The starting design is a 122-residue nanobody set against a MoaD/ThiS family protein from a Desulfurococcaceae archaeon.

Target sequence: MVKVRVTYIGSLADVLGLHTEVIEISSDNAVITVGELIKFLCLTRPSFKTFMGSVPLLHVFIDDKEASASDTLKEGDKVTLMPPLYEGG

Starting nanobody: QVQLVESGGGLVQAGGSLRLSCAASGRTDSIEMMGWFRQAPGKERDIVAAIFVSSGRTYYADSVKGRFTISRDNAKNTVYLQMNSLKPEDTAVYYCNALLSGAREGQYENSWGQGTQVTVSS

The predicted pose of the binder on its target:
Amino acid sequence: MVKVRVTYIGSLADVLGLHTEVIEISSDNAVITVGELIKFLCLTRPSFKTFMGSVPLLHVFIDDKEASASDTLKEGDKVTLMPPLYEGG
Amino acid sequence: QVQLVESGGGLVQAGGSLRLSCAASGRTDSIEMMGWFRQAPGKERDIVAAIFVSSGRTYYADSVKGRFTISRDNAKNTVYLQMNSLKPEDTAVYYCNALLSGAREGQYENSWGQGTQVTVSS
Repeated sequence: MVKVRVTYIGSLADVLGLHTEVIEISSDNAVITVGELIKFLCLTRPSFKTFMGSVPLLHVFIDDKEASASDTLKEGDKVTLMPPLYEGG
Repeated sequence: QVQLVESGGGLVQAGGSLRLSCAASGRTDSIEMMGWFRQAPGKERDIVAAIFVSSGRTYYADSVKGRFTISRDNAKNTVYLQMNSLKPEDTAVYYCNALLSGAREGQYENSWGQGTQVTVSS
């Protein structure tokens, strides 16, 4: 099992109605990828999927270091999801 | 697009087993994940189990861990939900869902099946 804490920044937290949650996914080798986490969130959280379609990209951080979809997550990792900066009205 | 057809639902006594099937057709090469959701009367549709197509990794809701198993037949683009030790609380319409890759990276679409009724009597 891989258990990670996900934190949502800014408008993403507003859209989902929460700032943080713990996600648990089965894994034989005790890892999942960032891309798999994102797909899981799109599958299970309709607001997240809609939000992903509305932005050009999403910044992902593992313990304060920016990560890409191929990077792995292990038990206990902290993942921060940050939308791109908007130009003000 | 992708079409999903569920089968295998029915009436079963508590403690019994059922196996649900979900056959995918159409643009099945776009499928990234497949999963099972369920909706009991008066409740929202909740995730039950999911599987990542390429890695085979799985997710289970706490209420079904140890009792349900999701699996996939890659050759037939079919996922199964083996449901053991069924309880009356498992009574619901079970829906298959597929997460599809969209037009660009990071975009996804869902496809839903029609649902199959599972009724567990005491």

All structures and outcomes here are model predictions, untested by experiment. Numbering runs sequentially along each chain, without an antibody scheme.

The binder gathers around the target helix bearing Glu36, Lys39, Phe40, Cys42 and Leu43. CDR1 meets its middle, CDR2 covers Glu36 and the neighbouring strand, and CDR3 reaches past Cys42 toward Lys49 and Pro56.

## Variant 1: position 52

Consider phenylalanine 52 to glycine: predicted affinity falls far below that of the start. This CDR2 ring rests against the target's Ile25 and Glu36. Glycine removes it altogether, probably leaving a hollow, and the binder can no longer be placed reliably.

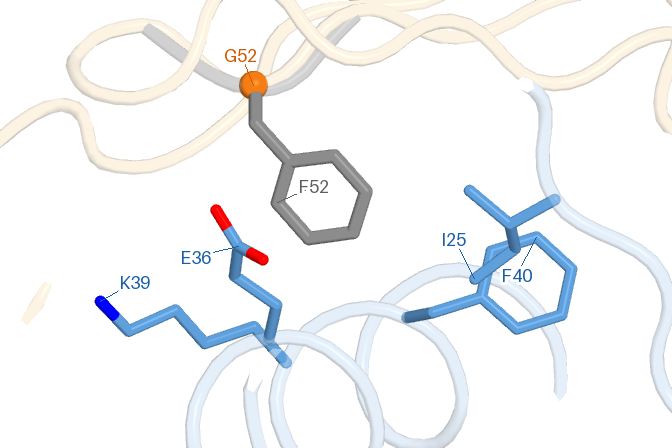
Phenylalanine 52 (gray) to glycine (orange), overlaid on the earlier pose, with target Ile25, Glu36, Lys39 and Phe40 in blue. Here and below, any dashes link polar atoms that lie close in one sampled model; the text follows the consensus of the predictions, so the two can differ.

## Variant 2: position 99

Carrying leucine 99 to arginine, the binder is expected to attach far less firmly. Leu99 in CDR3 nestles among target Lys39, Cys42 and Leu43, whereas arginine yields no trustworthy pose. A long cation probably suits neither this greasy patch nor the adjacent lysine.

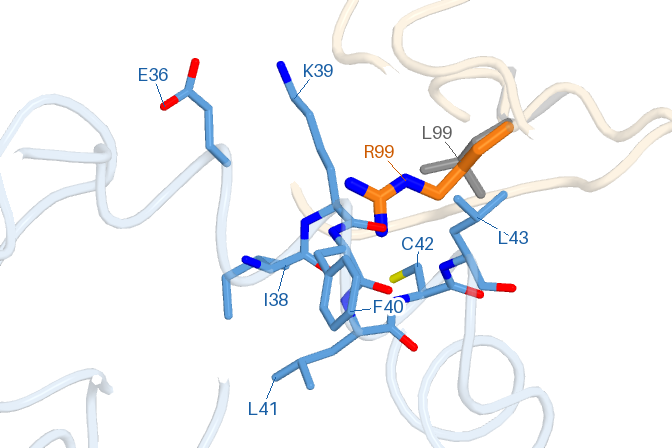
Leucine 99 to arginine, overlaid on the earlier pose, with target Lys39, Cys42 and Leu43.

## Variant 3: position 52

The calculations indicate that phenylalanine 52 to threonine strongly disfavors complex formation. Again the binding geometry is uncertain. Threonine is presumably too short and polar to replace the ring against target Ile25 and Glu36.

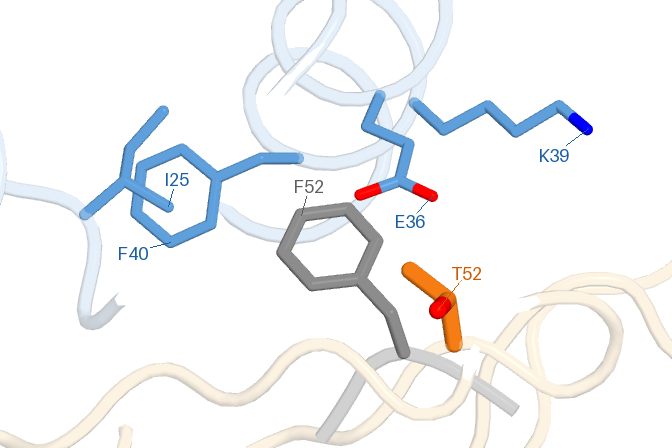
Phenylalanine 52 to threonine, with target Ile25, Glu36 and Phe40.

## Variant 4: position 57

The predicted effect of arginine 57 to isoleucine is improved target engagement. In CDR2, the arginine forms a salt bridge with target Glu36 and hydrogen bonds to Ser27 and the Val31 backbone. Isoleucine gives these up, keeping only close contact with Ser27 and Ile32, while the binder's Phe52 loses touch with target Ile25. A compact hydrophobe may cost less to desolvate and immobilize than arginine, whose polar bonds need not repay that expense. The mutation is carried forward.

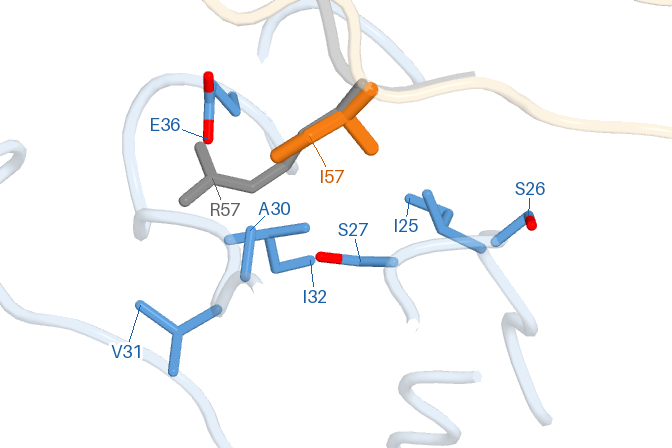
Arginine 57 to isoleucine, with target Ser27, Val31, Ile32 and Glu36.

## Variant 5: position 108

In this model, tyrosine 108 to phenylalanine leaves the nanobody worse at binding than the best design so far. Either ring lies against target Lys39 and Cys42, and the binder's Arg104 even gains a hydrogen bond to the target's Gly53 backbone. The contacts do not explain why this CDR3 hydroxyl matters, but tyrosine stays.

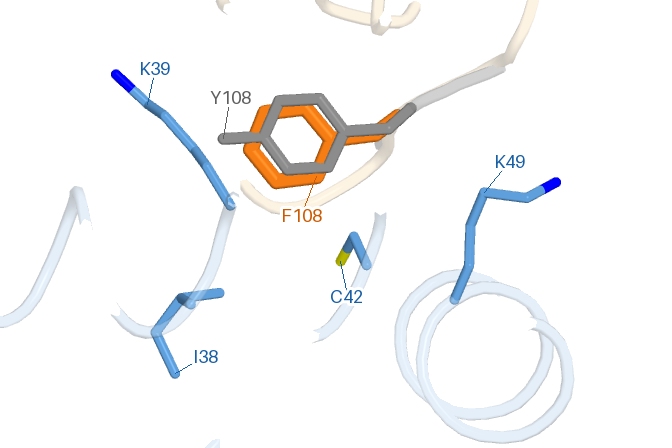
Tyrosine 108 to phenylalanine, with target Lys39 and Cys42.

## Variant 6: position 110

Consider asparagine 110 to serine, which raises predicted affinity. Asparagine leans on target Lys49, which serine only grazes, and elsewhere in CDR3 Gln107 gains contact with target Gly53. Perhaps the smaller residue lets the loop settle more comfortably. Ser110 joins Ile57 in the best design so far.

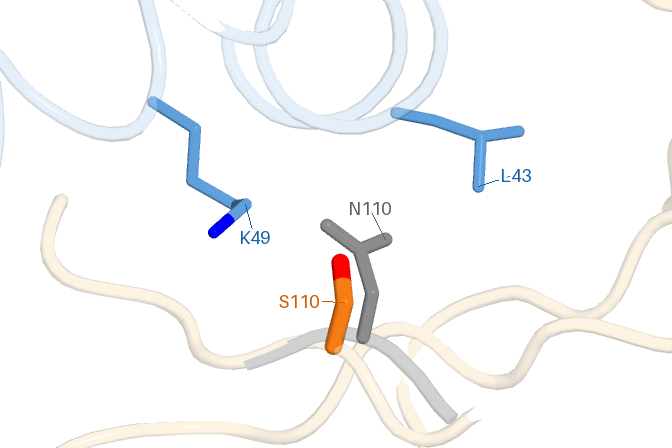
Asparagine 110 to serine, with target Leu43 and Lys49.

## Variant 7: position 33

With methionine 33 to phenylalanine, the binder is predicted to hold on much less firmly. Met33 in CDR1 fits among target Lys39, Phe40 and Leu43, at the heart of the interface. No convincing arrangement emerges with phenylalanine, suggesting that a rigid ring cannot fit where the flexible chain does.

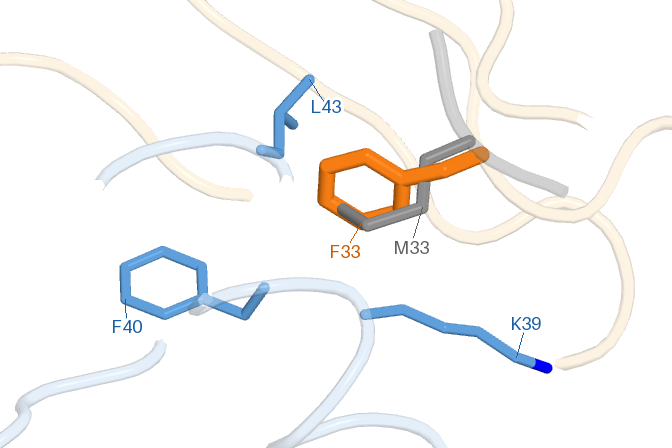
Methionine 33 to phenylalanine, with target Lys39, Phe40 and Leu43.

## Variant 8: position 33

By calculation, methionine 33 to asparagine weighs heavily against complex formation. The methionine's fit against target Lys39, Phe40 and Leu43 gives way to an ill-defined pose. Excess bulk is an unlikely cause this time; more probably a short polar amide is poorly matched to this nonpolar surface.

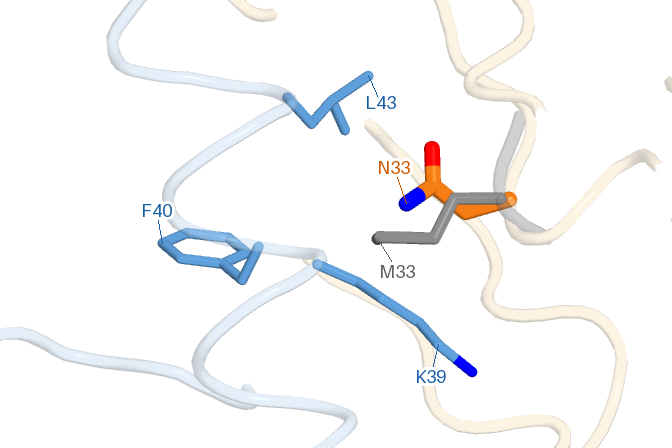
Methionine 33 to asparagine, overlaid on the earlier pose, with target Lys39, Phe40 and Leu43.

## Variant 9: position 99

The modelled effect of leucine 99 to tryptophan is sharply reduced engagement. Where leucine sits against target Lys39, Cys42 and Leu43, the indole gives no dependable placement. Together with the arginine result, this suggests a space too tight for larger residues, even hydrophobic ones.

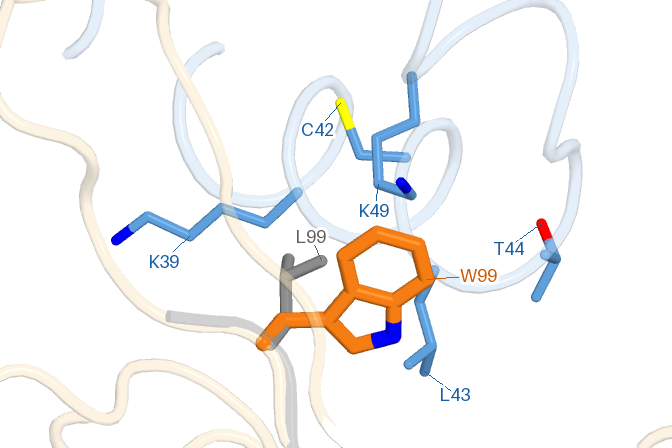
Leucine 99 to tryptophan, overlaid on the earlier pose, with target Lys39, Cys42 and Leu43.

## Variant 10: position 58

In this model, threonine 58 to tyrosine leaves binding about the same. The main-chain hydrogen bond from this CDR2 residue shifts from target Ser27 to Ser26, a bond to Asp28 persists, and the ring lies along all three. The binder's Phe52 and Ile57 gain contact with target Lys39 and Glu36 respectively, but its Ser55 loses a hydrogen bond to Glu36. The added contact brings no evident net benefit, and threonine stays.

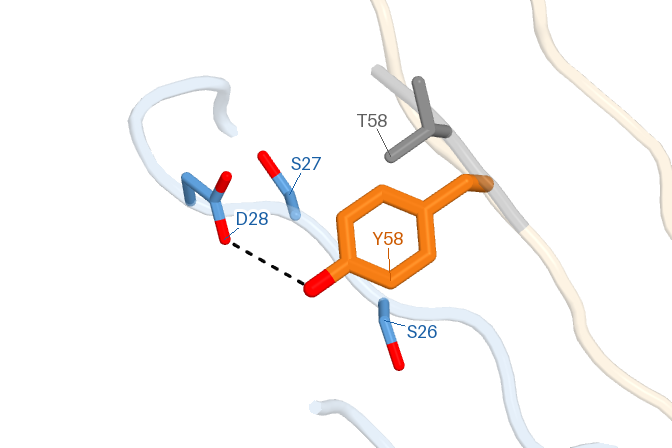
Threonine 58 to tyrosine, with target Ser26, Ser27 and Asp28.

## Variant 11: position 59

Consider tyrosine 59 to lysine: computed affinity drops far below the best design so far. This CDR2 tyrosine touches target Glu24 and Phe40. Lysine still reaches Phe40 and hydrogen bonds to the Glu24 backbone, while the binder's Gln107 loses contact with target Gly53. A thin, charged chain is probably a poor substitute for an aromatic partner to Phe40.

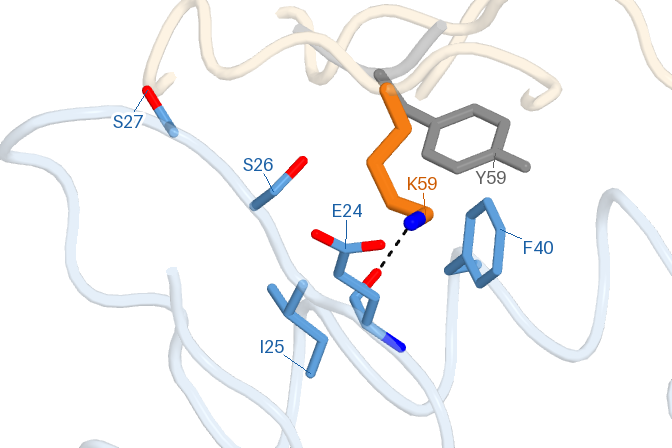
Tyrosine 59 to lysine, with target Glu24 and Phe40.

## Variant 12: position 52

Carrying phenylalanine 52 to leucine, the binder is expected to attach far more weakly. Leucine preserves the contact with target Glu36, although the binder's Gln107 parts from target Gly53. With glycine, threonine and leucine all faring badly, the ring's size and flatness seem to matter beyond simple hydrophobicity.

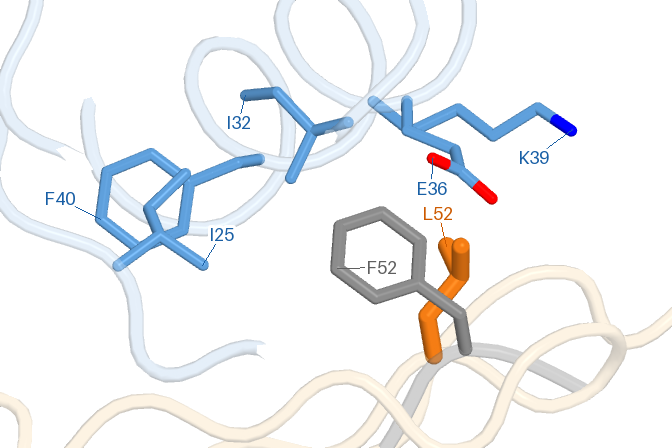
Phenylalanine 52 to leucine, with target Glu36, Lys39 and Phe40.

## Variant 13: position 106

The calculations indicate that glycine 106 to tyrosine favors complex formation. This CDR3 glycine merely brushes target Cys42 and Met52. Tyrosine reaches a hydrophobic patch formed by target Ile38, Leu58, Val60 and Ala69, and hydrogen bonds to the Ala69 backbone. The gain plausibly comes from burying fresh nonpolar surface while satisfying a polar group. Tyr106 is kept alongside Ile57 and Ser110.

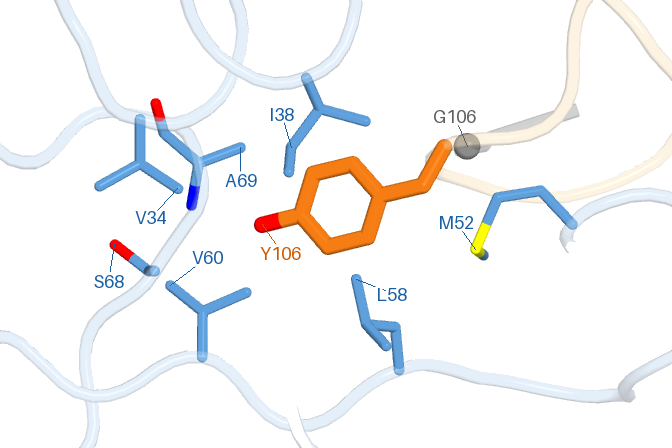
Glycine 106 to tyrosine, with target Ile38, Leu58, Val60 and Ala69.

## Variant 14: position 58

After threonine 58 to serine, predicted engagement is comparable to the best design so far. Both residues make the same main-chain hydrogen bond with target Ser27. An interaction through the backbone would explain why both serine and tyrosine are tolerated. Threonine is retained.

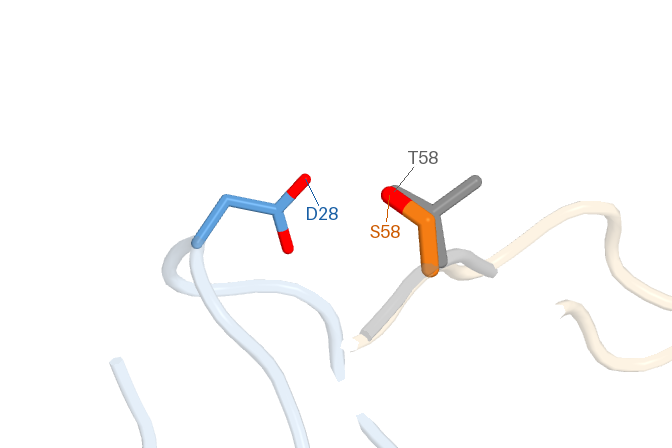
Threonine 58 to serine, with target Asp28.

## Variant 15: position 32

In this model, glutamate 32 to tyrosine makes the nanobody far worse at binding. The ring still touches target Lys39 but cannot reproduce the CDR1 glutamate's salt bridge, a likely cause of the decline. Backbone hydrogen bonds from the binder's Thr58 and Tyr60 to target Ser27 also disappear, as does the close approach of its Asp62 to the similarly charged target Glu24.

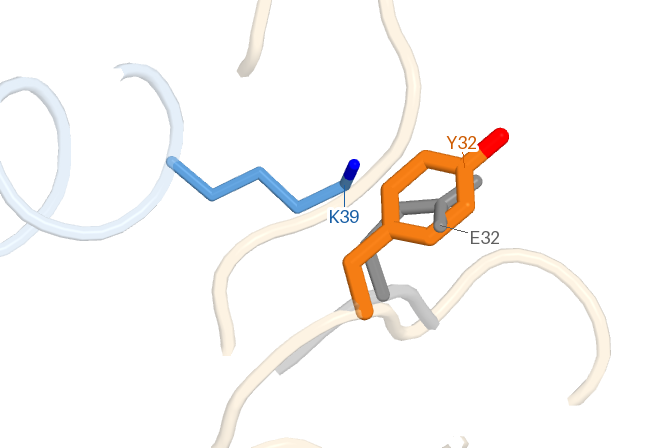
Glutamate 32 to tyrosine, with target Lys39.

## Variant 16: position 33

Consider methionine 33 to isoleucine, which leaves predicted affinity about level. Isoleucine keeps contact with target Lys39 and Leu43 but misses Phe40, so a medium-sized aliphatic residue apparently suffices. The binder's Thr58, Tyr60 and Asp62 lose the same interactions as in the previous variant, here without apparent cost, which strengthens the case for the salt bridge there. Methionine stays.

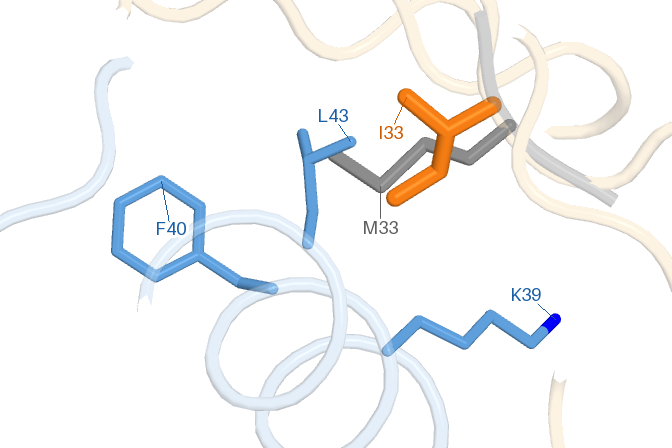
Methionine 33 to isoleucine, with target Lys39, Phe40 and Leu43.

## Variant 17: position 55

Carrying serine 55 to threonine, the binder is predicted to attach about as firmly as before. The CDR2 serine hydrogen bonds to target Glu36, whereas threonine hardly reaches it, suggesting that this bond contributes little. The mutation is not kept.

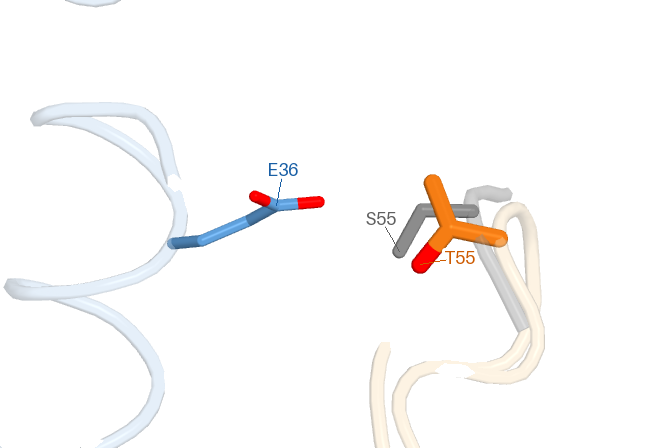
Serine 55 to threonine, with target Glu36.

## The resulting design and its interface

The best design overall combines arginine 57 to isoleucine, asparagine 110 to serine and glycine 106 to tyrosine. Its interface is modelled with confidence, and it is predicted to bind far better than the start.

Final sequence: QVQLVESGGGLVQAGGSLRLSCAASGRTDSIEMMGWFRQAPGKERDIVAAIFVSSGITYYADSVKGRFTISRDNAKNTVYLQMNSLKPEDTAVYYCNALLSGAREYQYESSWGQGTQVTVSS

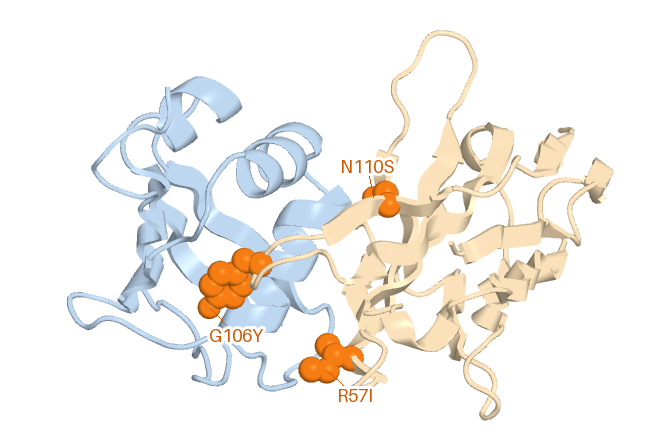
The whole final complex, with the target pale blue, the binder pale orange and side chains that differ from the start as orange spheres.

The predictions favor a closely fitted, largely nonpolar surface over the target helix from Glu36 to Leu43. On the binder, that means methionine or isoleucine at 33, leucine at 99, phenylalanine at 52 and tyrosines at 59 and 108, with glutamate at 32 to pair with target Lys39. Around that core, they favor a compact hydrophobe at 57 beside target Ile32, a small serine at 110, and a tyrosine at 106 reaching the target's Ile38, Leu58, Val60 and Ala69 patch.

Binder positions 55 and 58 tolerate the substitutions tried but gain nothing from them. The predictions argue against bulkier residues at 33 or 99, an amide at 33, positive charge at 59 or 99, and giving up the ring at 52, the hydroxyl at 108 or the negative charge at 32.